# Shaping a minibinder against a DUF4440 protein

The target is a DUF4440 domain-containing protein from Bacillaceae, and the sequence used here may be just one domain of it. The binding site spans an exposed strand edge and the neighbouring helices and sheet. A 79-residue minibinder pairs two short strands with that edge and lays a helix on either side. All structures and binding changes here are computed, not measured in the laboratory.

Target sequence: MTYDYQELNDLLANDFLEFGSSGNSYDKKAQLYAVSNRTTTNNSIQFTVTDFNIKLLASYVLLATYRTYRHNDSKLALRSSIWKLNEGKWQMIFHQGTPTT

Starting binder: VASSPKSVQDFLDSILEELRSSDDSTLKFPLVIDFEVPVPSPDGDDDEEDAEEDEEDAMEDIAVILEAAFRLAERAQQQ

Modelled complex:
């Protein structure tokens, strides 16, 4: 599945913050810029997701946690995302990827 | 086949409804999800691994999150 600019724009909160597994931070503008400027290739990155959990943190706030395994280089990461229901629409307000050993 | 933000919205709505109706505040999904995402970098093949992975890392993270949500939403609709 692929996503486009409009789908990403609808899913990210305006104050979205991400701490990437590289140690850098990104905001919504950075993500929209990346999706607008990606070059299409036939290459892909294969992932396996395990240990997916969703926890209710507050009446309108969900925490998703999971593990990803990137097959290309065997990189494991722990990931968390916070989703908030805002005016009838779920938007991601935060994501963090943490590389493991 | 549903592949839009609407599917993610429906999924999260159903999760909220289930969590509010349950005594448990956590849902666990024991499924293993395999998927592929497109290469995220606009043209970043001169990487030294640190600074030049920034855009790849950002695009990879979002693609992973969205694809996982789509796959879970599909399975929730199958019941």

Each step makes substitutions in the parent sequence, the best design up to that point. Because they come in groups, their individual effects can only be inferred.

## The helices and their hydrophobic contacts

Step 1 combines L19K in the first helix with I62K in the second. By the model's reckoning, this variant is a far weaker binder than the parent sequence. L19 rests on target L56, and I62 sits among target Y3, L8 and Q31. The lysine variant cannot be placed reliably, plausibly because burying charge at largely hydrophobic sites is costly.

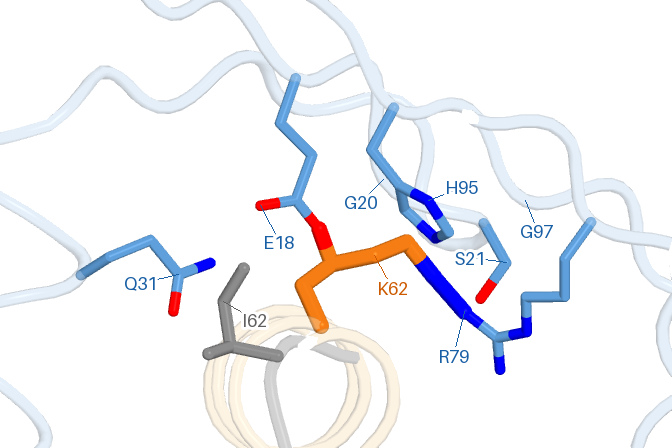
I62K near target E18, Q31, R79 and H95, with the old side chain gray, the new one orange and target residues blue. Only one of the repeated predictions is pictured each time, with dashes for its possible hydrogen bonds; the text goes by what most predictions agree on, which may be fewer bonds.

In step 2, L19Y and R20I decrease the binder's predicted affinity. The tyrosine keeps the contact with target L56, adds K55 and hydrogen-bonds to the backbone of I54, while position 20 contributes little before or after. Further away, binder V39 loses its backbone pairing with target N43, which may offset the local gains.

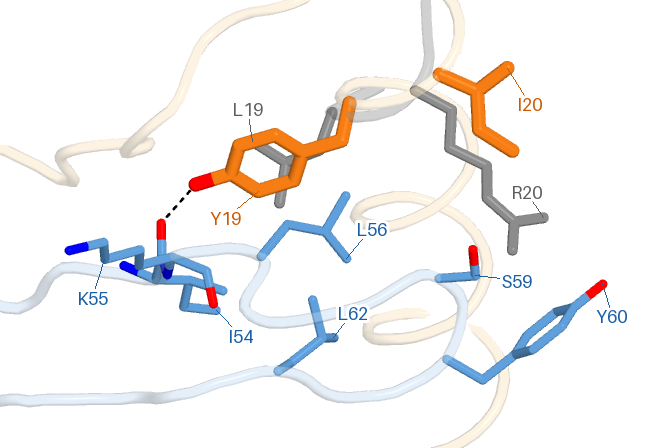
L19Y and R20I beside target I54, K55, L56 and S59.

Step 3 introduces E36L and M59L, and predicted engagement with the target intensifies. On the second strand, L36 gives up a hydrogen bond to target S44 but still lies against Q46. In the second helix, L59 retains methionine's contacts with target A34 and R38 and adds V35, so its branched side chain may fit this nonpolar patch better. Both substitutions enter the parent sequence.

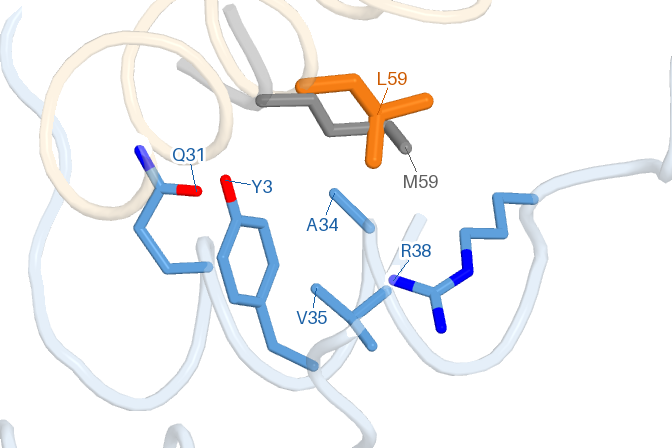
M59L facing target A34, V35 and R38.

Step 4 tests F35E with A68V; computed affinity falls relative to the parent sequence. E35 preserves the backbone pairing with target F47 but loses the ring's packing against F47 and V49, a likely cost of putting a carboxylate on a hydrophobic surface. In the second helix, position 68 trades target Y66 for V49 and F52.

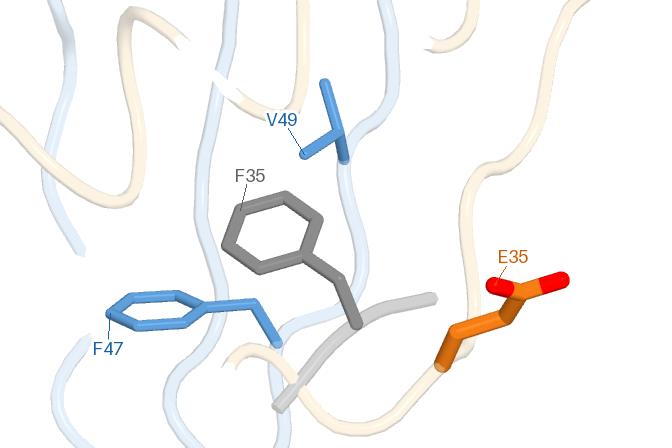
F35E beside target F47 and V49.

Step 5 brings together D13I, L36H, A58M and L72F, which the model rates a weaker binder than the parent sequence. H36 adds contact with target S44, M58 with A30 and A34, and F72 with V49. However, I13 cannot make aspartate's hydrogen bond to target W90, and binder D54 loses its bond to target Y26. The extra packing apparently fails to compensate.

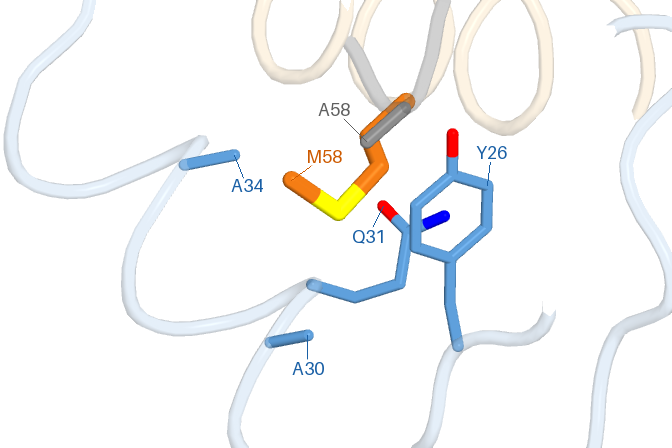
A58M among target Y26, A30, Q31 and A34.

## The strand edge and its surroundings

In step 6, L31M and E60R lower the expected affinity. Loop position 31 only grazes the target in either form. E60, in the second helix, forms a salt bridge with target R70 and lies against F47. Arginine shifts toward target I45 and brings a positive charge near R70, so repulsion is the likeliest explanation.

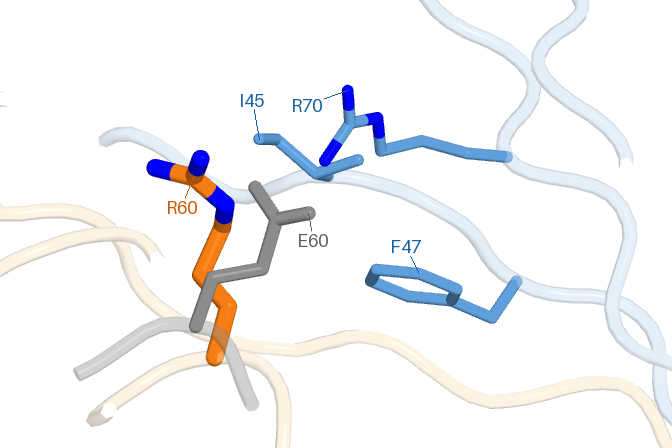
E60R near target I45, F47 and R70.

With L19M and V37Q in step 7, modelled engagement fades sharply. M19 extends from target L56 to I54 and K55, while Q37 keeps valine's backbone pairing with target I45 and its contact with F47. Those contacts do not explain the drop, although the second helix also loosens from target S22 and Y26.

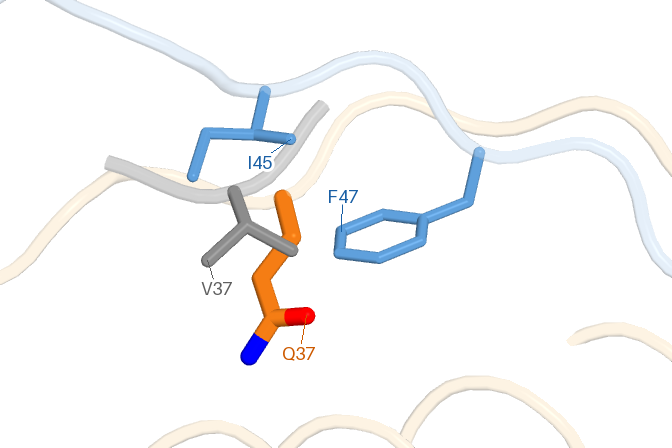
V37Q beside target I45 and F47.

Step 8 pairs S25V with L27F; predicted affinity decreases. In the parent sequence, these residues in and just before the first strand form backbone hydrogen bonds with target L56 and I54, respectively. Both pairings disappear, as does the packing of binder F29 on target F52 and I54. The larger side chains may push the strand out of alignment.

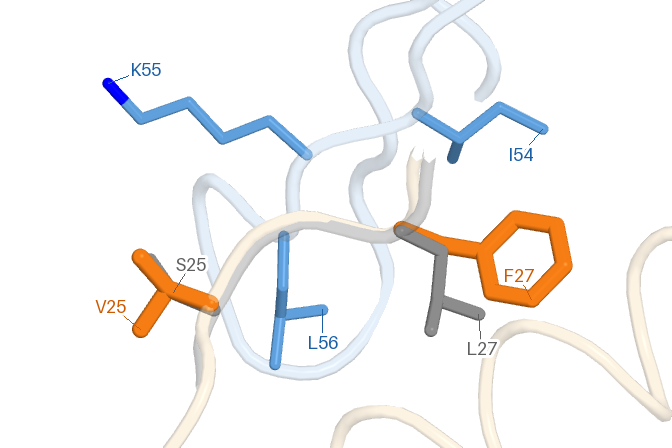
S25V and L27F along target I54, K55 and L56.

Step 9 makes P5A and E67N, giving a stronger binder by the model's estimate. Near the start of the first helix, proline only brushes target E7 and L11, whereas alanine settles against L11. Neither residue at position 67 holds a steady contact here. The small alanine may seat the helix better, though the evidence is thin. Both substitutions are carried forward.

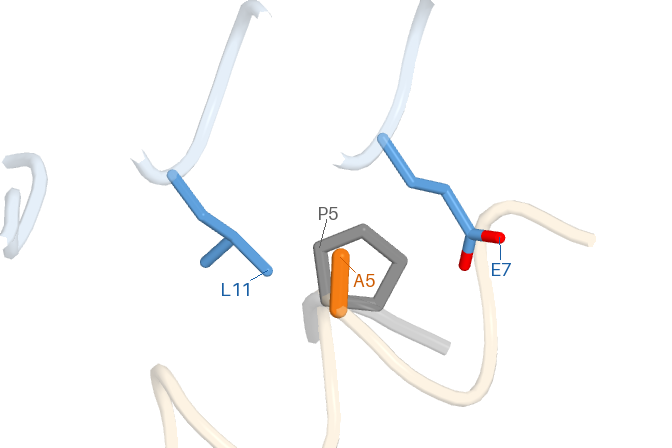
P5A next to target E7 and L11.

In step 10, S4N and I65L reduce the computed affinity. Position 4 moves from the fringe of target E7 to M1. In the second helix, L65 keeps target M92 but exchanges H95 for Y66, which binder A68 no longer touches. Leucine and isoleucine branch differently, and this site may be sensitive to that shape.

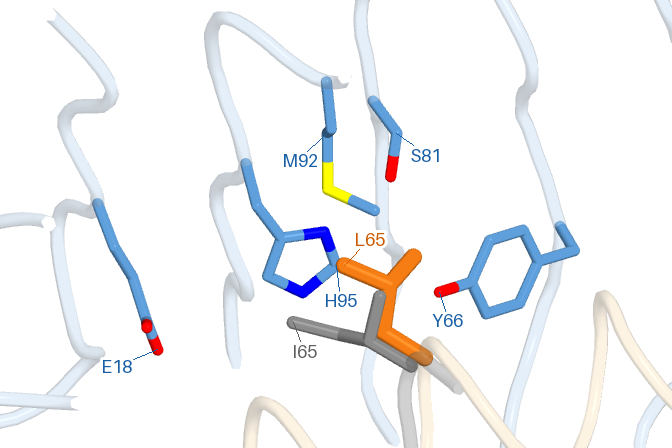
I65L among target Y66, M92 and H95.

Step 11 introduces V32T and V64L, and predicted engagement weakens greatly. Loop residue T32 rests on target T50 just as valine does. L64 keeps target F47 and R79 and reaches T68, but binder A68 and F70, further along the helix, lose contacts. The longer side chain may prop the helix away from the target.

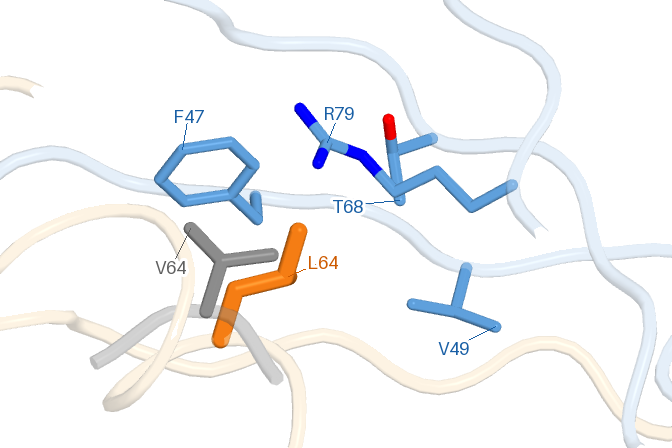
V64L facing target F47, T68 and R79.

## The long loop and the adjoining strand and helix

Step 12 combines D34E, P42V, D43V and D57E; modelled affinity rises above that of the parent sequence. E34 preserves the hydrogen bond to target T48. In the loop, which previously has little contact at these positions, V42 packs against target N37, and V43 pairs with the N37 backbone and touches T39.

In the second helix, E57 keeps aspartate's bonds to target S22 and Y26, adds bonds to the S21 and S22 backbone, and lies against Y26. Better loop anchoring and glutamate's longer reach are both plausible contributors. All four substitutions join the parent sequence.

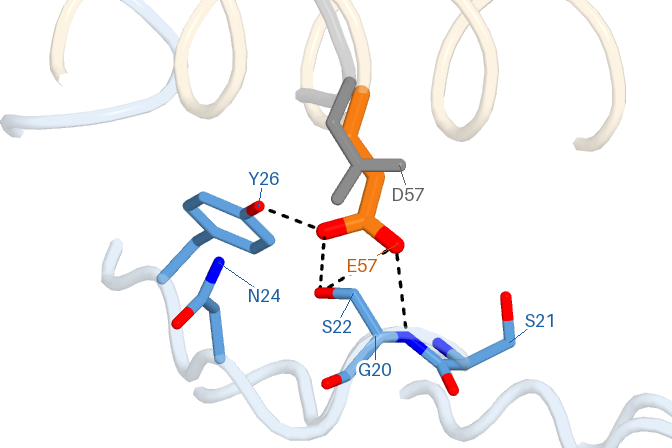
D57E beside target S21, S22 and Y26.

Step 13 makes L12P and F35I, and the model predicts a much weaker binder. L12 nestles among target L62, W83 and W90. Proline loses all of these contacts and, lacking a backbone NH, probably distorts the first helix. I35 retains its backbone pairing and touches target V49, but no longer covers F47.

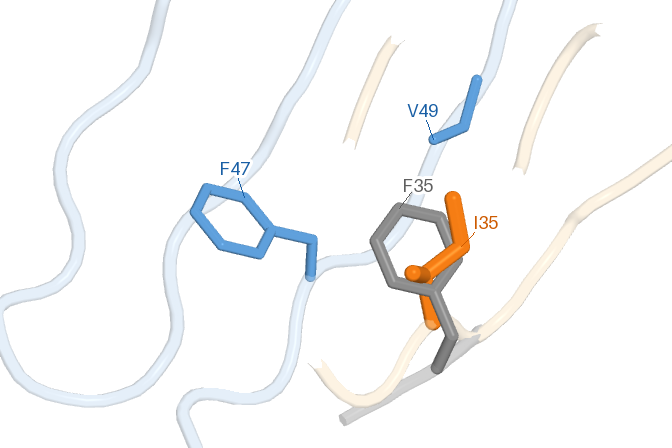
F35I next to target F47 and V49.

In step 14, D13N and L36P decrease the expected affinity. N13 still hydrogen-bonds to target W90, whereas P36 largely loses leucine's packing on target S44 and Q46. Proline suits the middle of a strand poorly, making it the likelier cause. Binder V64 and I65 also lose contacts.

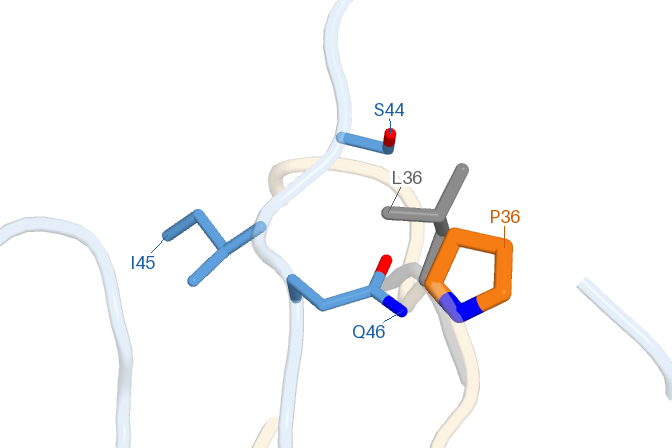
L36P along target S44, I45 and Q46.

With D13V, E34Y, E57G and A58V in step 15, computed engagement falls steeply. V13 loses the bond to target W90, and Y34 switches from target T48 to Q46. G57 has no side chain to hold target S21, S22 and Y26, while V58 moves from Y26 toward F16. The loop also releases target N37. Losing several polar anchors probably lets the binder shift.

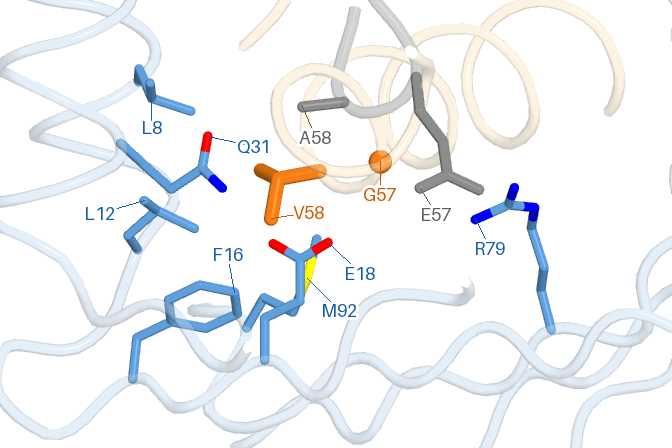
A58V and E57G near target F16, E18, Q31 and R79, with the old binder laid onto the new pose.

Step 16 revisits L36P and V64L together; predicted affinity declines. P36 again makes only glancing contact, and its neighbours suffer: binder E34 leaves target T48, and F35 stops packing on target F47. L64 again reaches target T68. The pattern is consistent with a disturbed strand, although neither substitution is tested alone.

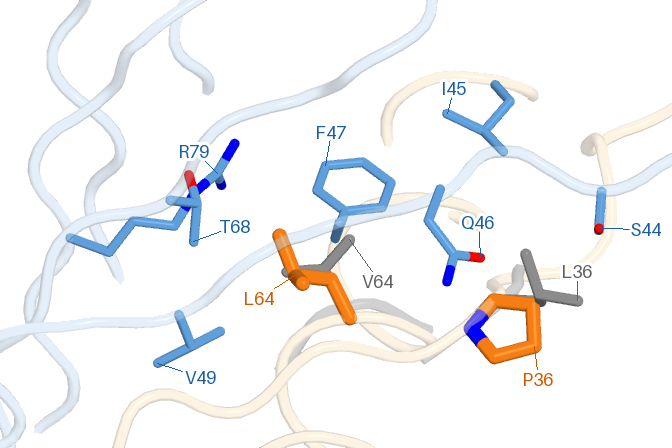
V64L and L36P near target S44, Q46, F47, T68 and R79.

## The second helix and its partners

Step 17 pairs K28N with A58S, producing a weaker binder in the model. The shorter N28 mostly loses lysine's contact with target N53. S58 keeps alanine's contacts and adds a hydrogen bond to target Q31, but the loop loosens from target N37 and T39. The new bond may barely repay the cost of removing water from the hydroxyl.

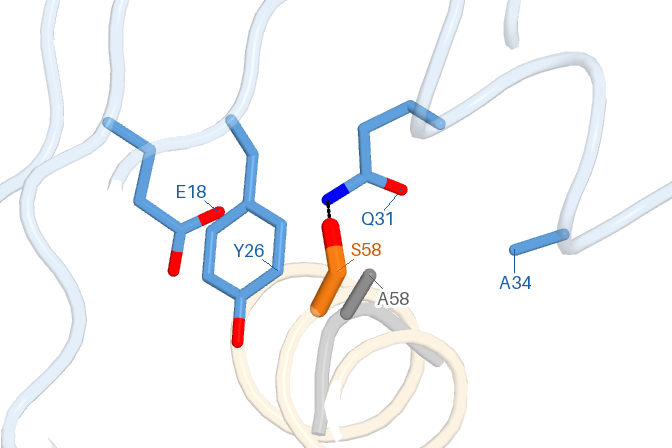
A58S near target Y26, Q31 and A34.

In step 18, I65L and L66F lower the modelled affinity. L65 again loses target H95, this time touching Y66 and W83 as well as M92. F66 retains target Y3 and L11 but loses M1. Both remain hydrophobic, so the difficulty is probably one of shape.

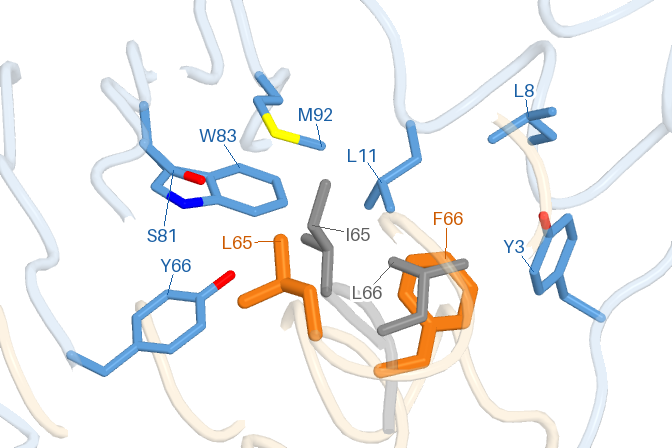
I65L and L66F among target Y3, L11, Y66, W83 and M92.

Step 19 introduces V37T and E55V, and predicted engagement diminishes. T37 keeps valine's contacts but brings a hydroxyl near the ring of target F47. V55 gives up glutamate's contact with target Y33 and its hydrogen bond to N37, lying instead against Y26 and A34. Binder D54 loses its bond to target N24, suggesting that the start of the helix has shifted.

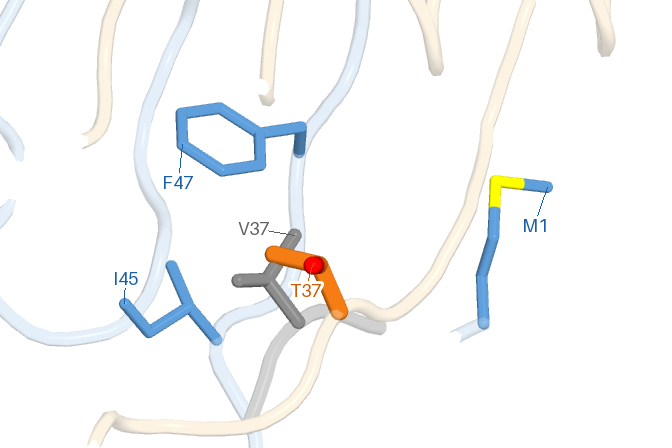
V37T beside target I45 and F47.

## What this target asks of a binder

The best design is the one from step 12, carrying P5A, D34E, E36L, P42V, D43V, D57E, M59L and E67N. It is predicted to bind far better than the starting design, and its interface is modelled with confidence.

Final binder: VASSAKSVQDFLDSILEELRSSDDSTLKFPLVIEFLVPVPSVVGDDDEEDAEEDEEEALEDIAVILNAAFRLAERAQQQ

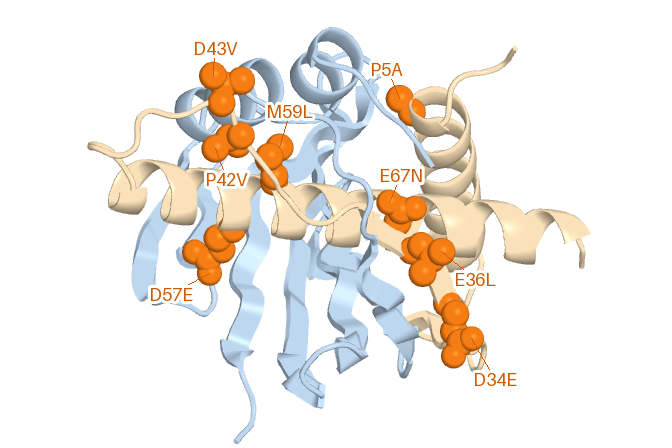
The whole final complex, with the target pale blue, the binder pale orange and side chains that differ from the start shown as orange spheres.

The predictions favor continuous backbone pairing along the target's edge from N43 to L56, supplied by binder positions 25, 27, 29, 33, 35, 37 and 39. Aromatic F35 and nonpolar V37 cover target F47, while the valines at 42 and 43 hold the loop against target N37 and T39.

On the helices, the predictions favor well-fitted aliphatic side chains. Binder L12 meets target L62, W83 and W90, and binder L19 meets target L56. In the second helix, L59 faces target A34 and V35, I62 faces Y3 and L8, V64 faces F47, and I65 faces M92 and H95. Positions 5 and 58 appear to suit alanine.

Acidic residues supply the polar anchors: binder D13 to target W90, E55 to N37, E57 to S21, S22 and Y26, E60 to R70, and D61 to R79.

The predictions argue against charge at the hydrophobic sites, a positive residue facing target R70, and proline within the first helix or second strand. Even conservative exchanges need caution, since variants with leucine at 64 or 65 fare worse each time, and new local contacts often come with losses elsewhere.